Mutating an antibody Fv against a Bacillaceae transcriptional regulator

The target is a transcriptional regulator from Bacillaceae, or possibly one domain of it: MFGIGKKRTKIGQHLDTYGYTQEEFRKTIKINKDTATKMCREDAYIPSGMMIKKVMNFIRRDVPGAKAEDYFDI

The starting Fv, numbered sequentially along each of its heavy and light chains: VH: QVQLQESGPGLVKPSETLSLTCTVSGGLKRGNYWSWIRQPPGKGLEWIGYINYGGSANYNPSLKSRVTISVDTAKNQFSLNLNSVTAADTAVYYCARGVALPLPGAIHYLLMDVWGQGTPVTVSS VL: DIVMTQSPLSLPVTPGEPASMSCRSSQSLLYSNGYNYLDWYLQKPGQSPQLLIYLASNRFSGVSDRFSGSGSGTNFTLKISRVEAEDVGVYYCMQGFQYPATFGPGTKVDIK

Modelled complex:
């Protein structure tokens, strides 16, 4: 646990842990800035099933066994 | 298979800057954190700070005003600069690798699993 | 800062006998995920620290099963079931719960 001052979702915490910028993240999965911000800061934001798959593929680059339900409230 | 090696001068004059480099065999990787820790003579261990792959650093508040940690991914190196040293900064300086251990619930814990041999630094006139 | 304390500071031991040492934190290290963010290191004479136990009770790779960690919250114990000569050194606990990471003062284990 790193005690960083900004509010972070599990997706945001993943980016912080592995040293990705939000810009790198959004360009990799091809989403706009507002959507990327929501994913990194808003626990209640649940994107489409297709977008969840894209995000989970990104996360599984670093955590192969990652489960969608650990990152999204689904 | 990762090995860490500290390098730098062993003697630094008071008020000057202590500069150390840690070379990481096997390369710098995402999910790793690179830390500096020091041990004054006959005393315990003090965590100085760490830096991640993306260049984000975190420092011990007791040293934050004087310390900079940096990373050079092309050279597989990370470095420590400690400004305005005094005799109180005399210590053995260690570099260490932190590994981000994934835990259930999308949480990570840092383990300092590989340490360098340490390099003694004396601050003296 | 979380203050870490250890007892005893000096622990003379006899080879073949068990040994036990304690670590206490100024606040709970138990995170909401059920894990205690407490690690144990051994620094053998003339060597750098090496990781023994992480998350209070998990032995690191290559560490003898003679070592075991236990405890929760603010009180933690490291046990050696049968002391060997190579176990000599200073044992440090460290909390990874919040910044800055902090170490205990160490328990120095020596052969009697």
């Amino acid at each position: 646990m790193f005690g960083i001052g900004k509010k972070r979702t599990k997706i945001g915490q993943h980016l912080d842990t592995y040293g990705y910028t939000q810009e790198e993240f959004r360009k990799t999965i091809k989403i706009n800035k507002d959507t990327a911000t929501k994913m990194c800061r808003e626990d209640a934001y649940i994107p489409s099933g297709m977008m969840i798959k894209k995000v989970m593929n990104f996360i599984r680059r670093d955590v192969p066994g990652a489960k969608a339900e650990d990152y999204f409230d689904i | 298979q990762v090995q860490l090696q500290e390098s730098g001068p062993g003697l630094v004059k008071p008020s000057e800057t202590l500069s150390l480099t840690c070379t990481v065999s096997g390369g710098l990787k995402r999910g790793n954190y690179w830390s500096w820790i020091r041990q004054p003579p006959g005393k315990g261990l003090e965590w100085i700070g760490y830096i991640n792959y993306g260049g984000s650093a975190n420092y011990n508040p007791s040293l934050k005003s004087r310390v900079t940690i940096s990373v050079d991914t092309a050279k597989n190196q990370f470095s420590l600069n400690l400004n305005s040293v005094t005799a109180a900064d005399t210590a053995v300086y260690y570099c260490a690798r932190g590994v981000a251990l994934p835990l259930p619930g999308a949480i990570h814990y840092l383990l300092m699993d590989v340490w360098g041999q340490g390099t003694p630094v004396t601050v003296s006139s | 800062d979380i203050v870490m304390t250890q007892s005893p500071l000096s622990l003379p031991v006899t080879p073949g006998e068990p040994a036990s040492m304690s670590c206490r934190s100024s606040q709970s290290l138990l995170y909401s995920n059920g894990y205690n963010y407490l690690d144990w290191y051994l620094q053998k004479p003339g060597q750098s620290p090496q990781l023994l136990i992480y998350l209070a009770s998990n032995r690191f790779s290559g560490v003898s099963d003679r070592f075991s960690g236990s405890g929760s919250g603010t009180n933690f114990t490291l046990k050696i079931s049968r002391v060997e000569a190579e176990d000599v050194g200073v044992y440090y606990c460290m909390q990874g719960f919040q910044y800055p990471a902090t170490f205990g003062p160490g328990t120095k284990v020596d052969i009697k």

Every structure and every effect on binding described here comes from a computer prediction, and none has been measured.

1. What happens when light Y99F removes a hydroxyl from CDR-L3? Predicted binding is unchanged, and the starting design remains the template, the best design so far on which each trial is built. Tyrosine and phenylalanine both lie against target F2, which suggests that the ring makes this contact without help from the hydroxyl.

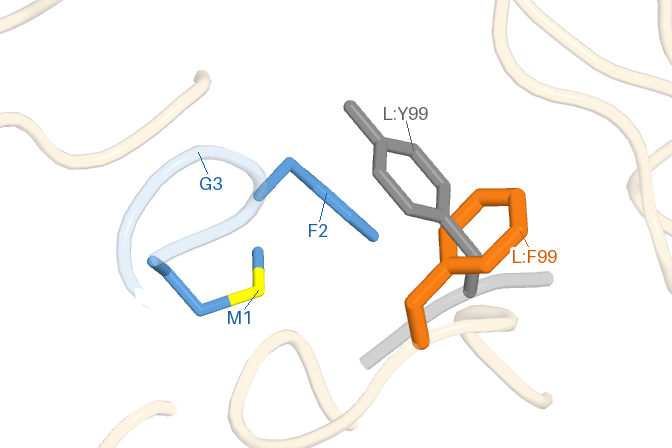
Light Y99F beside target M1, F2 and G3, with the old side chain in gray, the new one in orange and target residues in blue. Only one of the repeated predictions is pictured each time, with dashes for its possible hydrogen bonds; only those that persist from model to model count as bonds in the text.

2. Does a negative charge in CDR-H2, from heavy N58D, make a difference? The variant ranks about level with the template and is not kept. Neither asparagine nor the similarly sized aspartate holds a steady contact with the target, so the charge appears to have no partner.

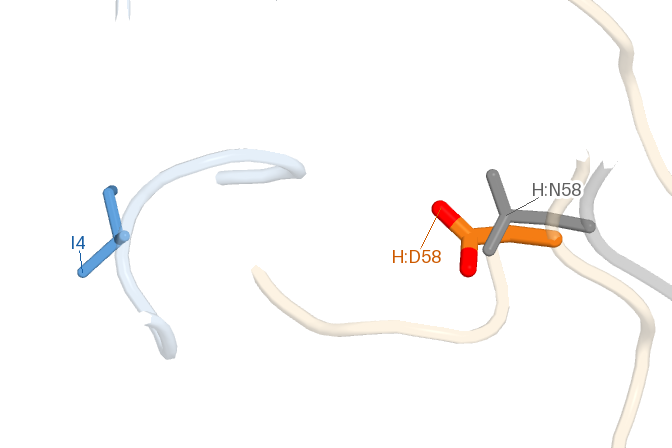
Heavy N58D, shown with target I4.

3. How does CDR-H3 respond to heavy G105S and A106S together? Predicted affinity is far lower, and the template stays. Before the change, the backbone of heavy G105 hydrogen-bonds to target K10, and heavy A106 nestles against target K10, D70 and Y71. The variant cannot be placed reliably, so its contacts are unknown. Serine may restrict a turn that glycine allows, or suit the alanine's snug site poorly, but this trial cannot separate the two.

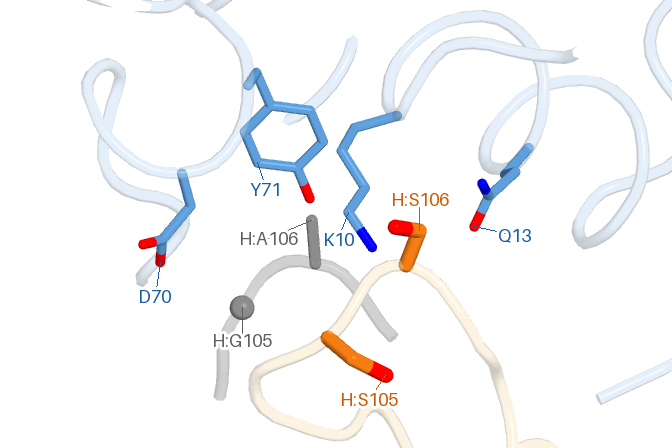
Heavy G105S and A106S laid onto the template's pose, near target K10, Q13, D70 and Y71.

4. What comes of heavy L110R, which trades a hydrophobic CDR-H3 residue for a charged one? Predicted affinity holds about steady, and leucine stays. Both residues rest against target F2. The long aliphatic stem of arginine can probably stand in for leucine beside that ring.

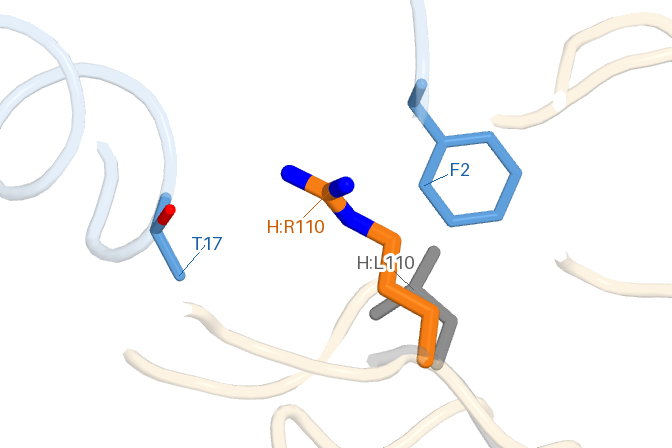
Heavy L110R with target F2 and T17.

5. What does heavy Y33L do in CDR-H1? Predicted binding is improved, and this variant becomes the template. The tyrosine lies against target T17 and hydrogen-bonds to the backbone of target D16 and T17, whereas leucine only grazes them. Elsewhere, heavy N52 now meets target G19 and heavy N58 meets target I4, while heavy G105 loses its bond to target K10. The local contacts do not explain the gain, though a smaller side chain may let CDR-H2 settle closer.

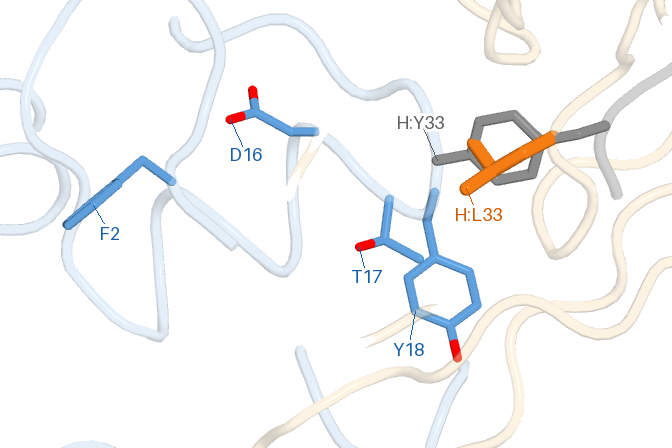
Heavy Y33L among target F2, D16, T17 and Y18.

6. Now that heavy N58 touches the target, what is the effect of N58Y? The design ranks about the same, so asparagine is retained. Tyrosine gives up the contact with target I4 and only brushes target D16, while heavy G105 regains its backbone bond to target K10. These changes may offset each other.

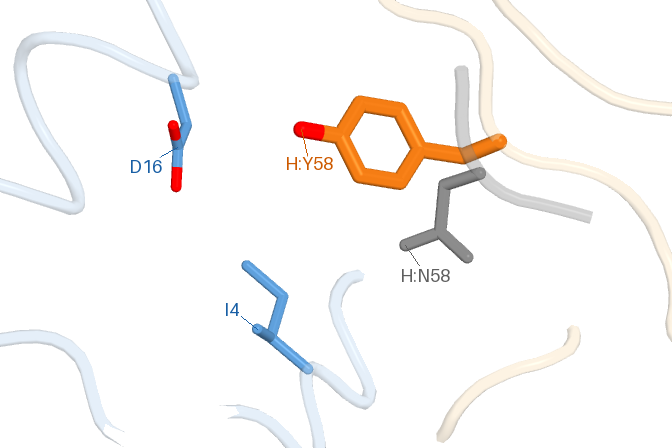
Heavy N58Y near target I4 and D16.

7. How do heavy L33I and G105P fare as a pair? They rank lower than the template and are dropped. Isoleucine, like leucine, hardly reaches target D16 and T17. Where glycine only skims target K10 and D70, proline makes a backbone hydrogen bond to the first and presses on the second. The pose shifts, however, with heavy L110 gaining target F2 and heavy N58 losing target I4. A rigid proline or a beta-branched isoleucine could distort its loop, and neither can be blamed alone.

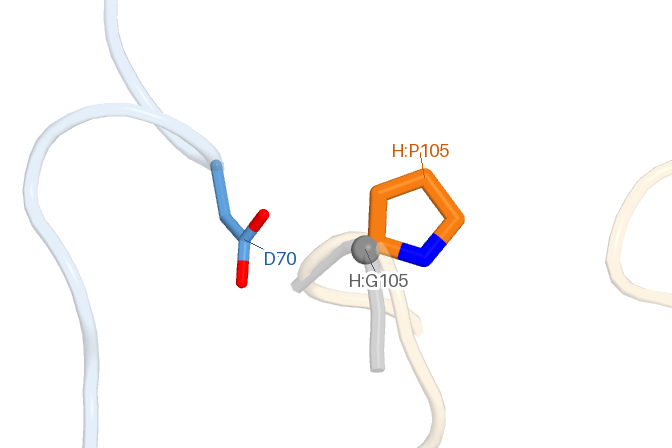
Heavy G105P beside target D70.

8. What if heavy H108F puts a nonpolar ring in CDR-H3? Predicted binding is essentially unchanged, and histidine stays. Both rings sit against target T17 and Y18. Phenylalanine loses the hydrogen bond to target Y18 but reaches target V63, and heavy L110 gains contact with target F2. Added hydrophobic contact plausibly makes up for the missing bond.

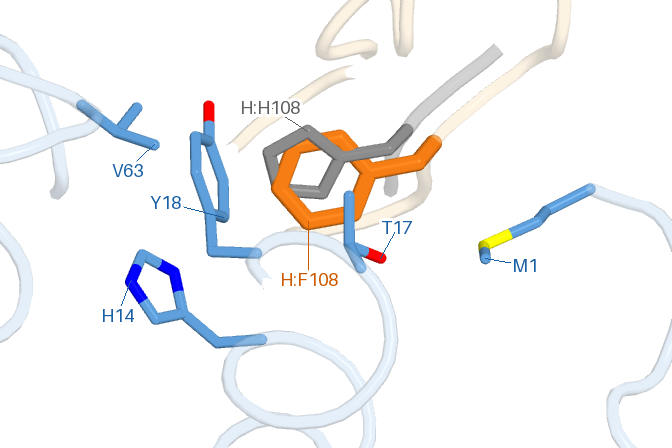
Heavy H108F with target M1, H14, T17, Y18 and V63.

9. What follows when heavy R30N shortens a CDR-H1 side chain and removes its charge? Predicted binding is greatly reduced, and the mutation is discarded. The arginine forms a salt bridge with target E24, hydrogen-bonds to the backbone of target Y18 and G19, and lies along target Y18 and Y20. No dependable pose emerges with asparagine, which is polar but probably lacks the reach and charge for this site.

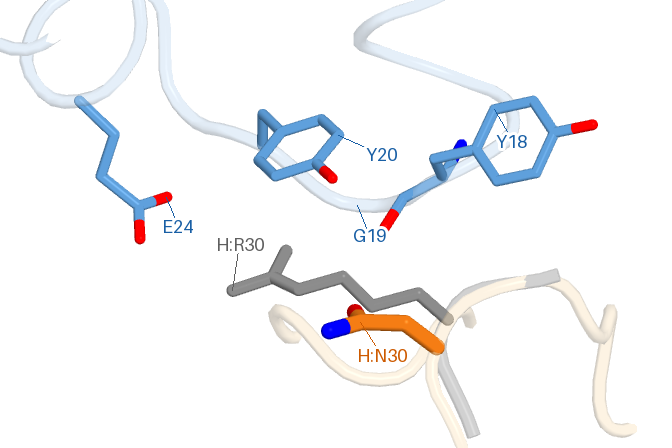
Heavy R30N laid onto the template's pose, by target Y18, G19, Y20 and E24.

10. Does lengthening a nearby amide with heavy N32Q matter? Predicted affinity stays about where it is, and so does the template. Neither residue has a lasting contact with the target. Elsewhere, heavy Y50 picks up target F2, heavy G105 bonds to target K10 and heavy N58 leaves target I4, with no evident net benefit.

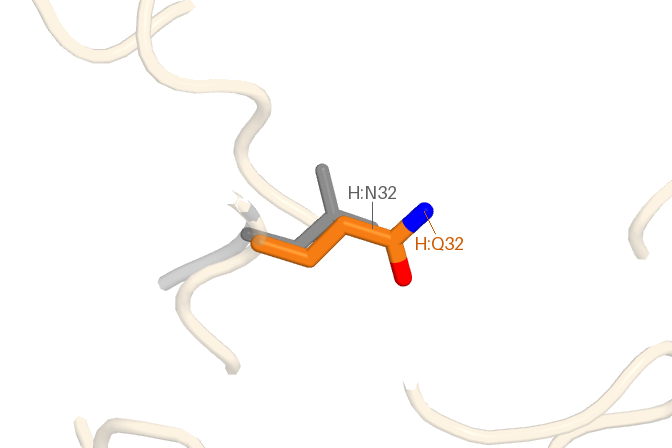
Heavy N32Q, with no target residue close enough to be drawn.

11. How does a proline in CDR-L3, from light A101P, affect the design? It ranks alongside the template and is not carried forward. Alanine has no steady target contact here, while proline leans on target F2, as heavy L110 and light Y99 now do too. Heavy N58 loses target I4, which may cancel those gains.

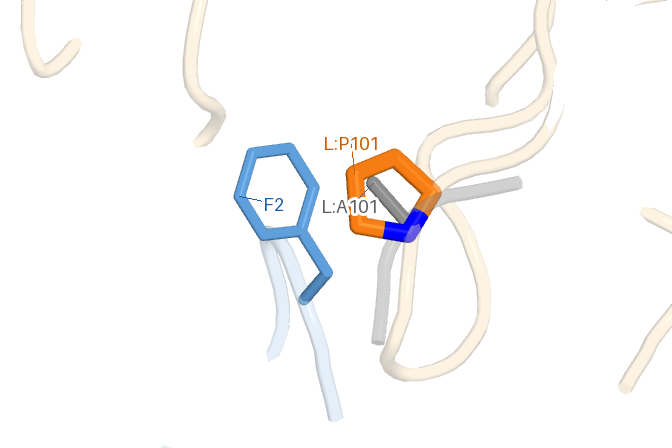
Light A101P next to target F2.

12. What does light G96Y, a large ring in the same loop, do? Predicted binding is unchanged, and the template keeps its glycine. That glycine makes no stable contact with the target, and tyrosine reaches target F2 and G3 only marginally. There seems to be room for the ring but little for it to grip.

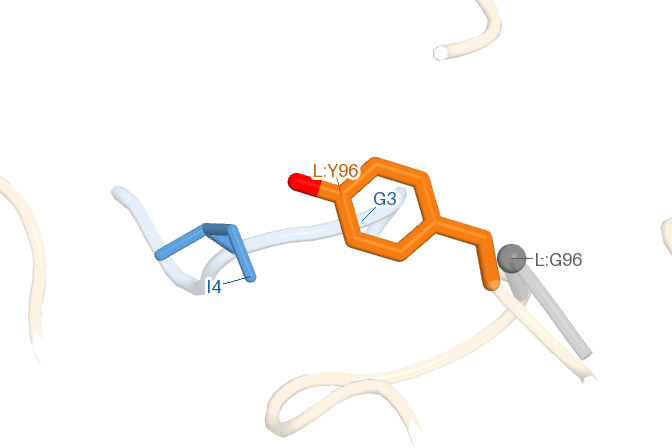
Light G96Y, shown with target G3 and I4.

13. And the same substitution in CDR-H3, heavy G98Y? This mutation is expected to help, and it enters the template. Glycine has no steady hold on the target, whereas tyrosine rests against target M1. A backbone-to-backbone hydrogen bond also appears between heavy G54 and target G19. Aromatic rings pair well with the flexible, sulfur-containing side chain of methionine, so the added bulk probably pays off here because it finds a partner.

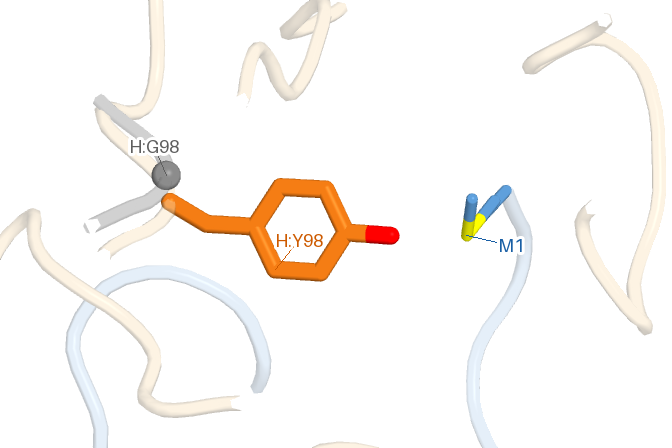
Heavy G98Y beside target M1.

14. What results from combining light Y37W in CDR-L1 with light G96S in CDR-L3? Predicted affinity is higher, and both join the template. Tryptophan lies against target F2, where tyrosine has no steady contact, while serine, like glycine, only grazes target M1. Light F97 now also meets target F2 and bonds to it backbone to backbone, and heavy P102 reaches target V63. The broad indole ring is a plausible source of the gain, but serine could be reshaping CDR-L3, and neither mutation is tested alone.

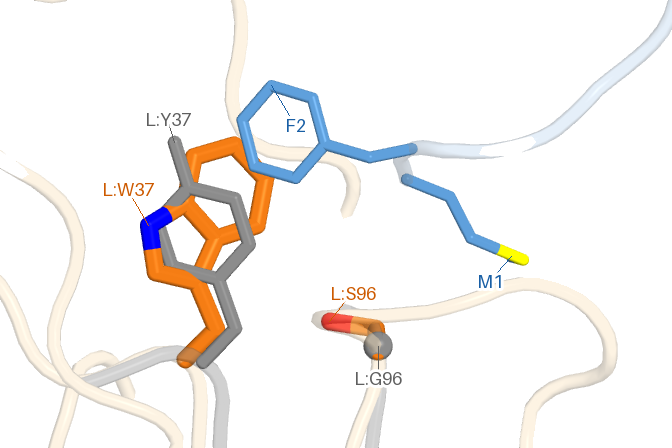
Light Y37W and G96S with target M1 and F2.

15. How does CDR-L3 take light Q98D together with light P100S? The pair is expected to hurt and is left out. The original residues are at the fringe of the interface, glutamine by target M1 and F2 and proline by target M1, and their replacements make no steady contact. Their neighbours lose more: light F97 gives up its hydrogen bond and packing with target F2, and light Y99 loses target M1. One or both original residues probably help hold the loop in shape.

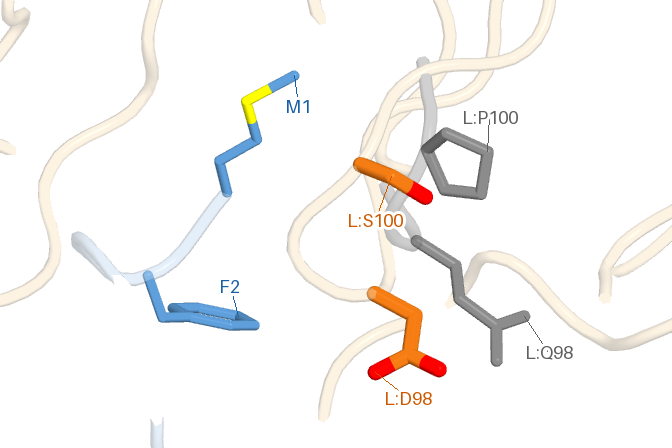
Light Q98D and P100S near target M1 and F2.

16. What happens when heavy R30I puts a hydrophobic residue in place of the CDR-H1 arginine? The variant ranks far lower, and the template stands. The arginine's network with target Y18, G19, Y20 and E24 disappears, and isoleucine sits against target R61 and P64 in a shifted pose. Heavy L33 and Y50 now engage target Y18, heavy N52 trades target D16 and G19 for a hydrogen bond to target Y20, and heavy N58 loses target I4. Taken with heavy R30N, this suggests that the arginine fixes the orientation of the Fv.

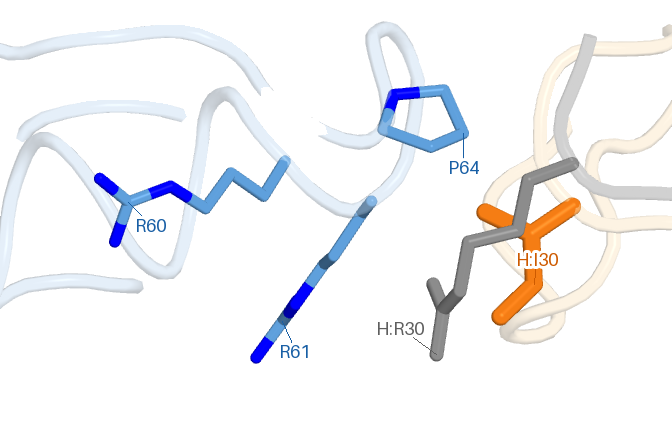
Heavy R30I, with the template laid onto the new pose, near target R60, R61 and P64.

The best design overall comes from trial 14 and carries heavy Y33L and G98Y with light Y37W and G96S. It ranks far higher than the starting design, and its interface is predicted with moderate confidence.

Its sequence: VH: QVQLQESGPGLVKPSETLSLTCTVSGGLKRGNLWSWIRQPPGKGLEWIGYINYGGSANYNPSLKSRVTISVDTAKNQFSLNLNSVTAADTAVYYCARYVALPLPGAIHYLLMDVWGQGTPVTVSS VL: DIVMTQSPLSLPVTPGEPASMSCRSSQSLLYSNGYNWLDWYLQKPGQSPQLLIYLASNRFSGVSDRFSGSGSGTNFTLKISRVEAEDVGVYYCMQSFQYPATFGPGTKVDIK

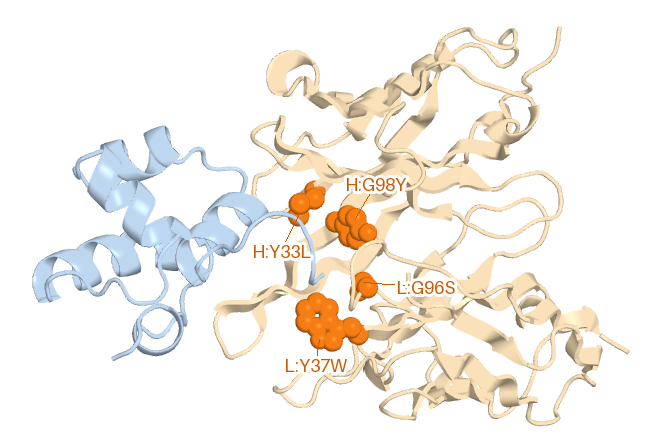
The whole final complex, with the target in pale blue, the binder in pale orange and the side chains that differ from the start as orange spheres.

What does this target want from a binder? The predictions favor arginine at heavy 30, long and charged enough to join target E24 to the backbone of target Y18 and G19. Nearby, heavy N52 and G54 bond to the target's backbone, and leucine is preferred to tyrosine at heavy 33. In CDR-H3, the favored designs keep small residues at heavy G105 and A106, with the alanine against target K10, D70 and Y71. At heavy 108, either histidine or phenylalanine supplies a ring for target T17 and Y18.

The predictions also favor aromatic side chains around the target's hydrophobic M1 and F2: tyrosine at heavy 98, tryptophan at light 37 in company with light S96, and a CDR-L3 that presents the rings and backbone of light F97 and Y99. They argue against asparagine or isoleucine at heavy 30, and against the pairs heavy G105S with A106S, heavy L33I with G105P, and light Q98D with P100S. Added bulk that only brushes the target, as with tyrosine at heavy 58 or light 96, brings no predicted gain.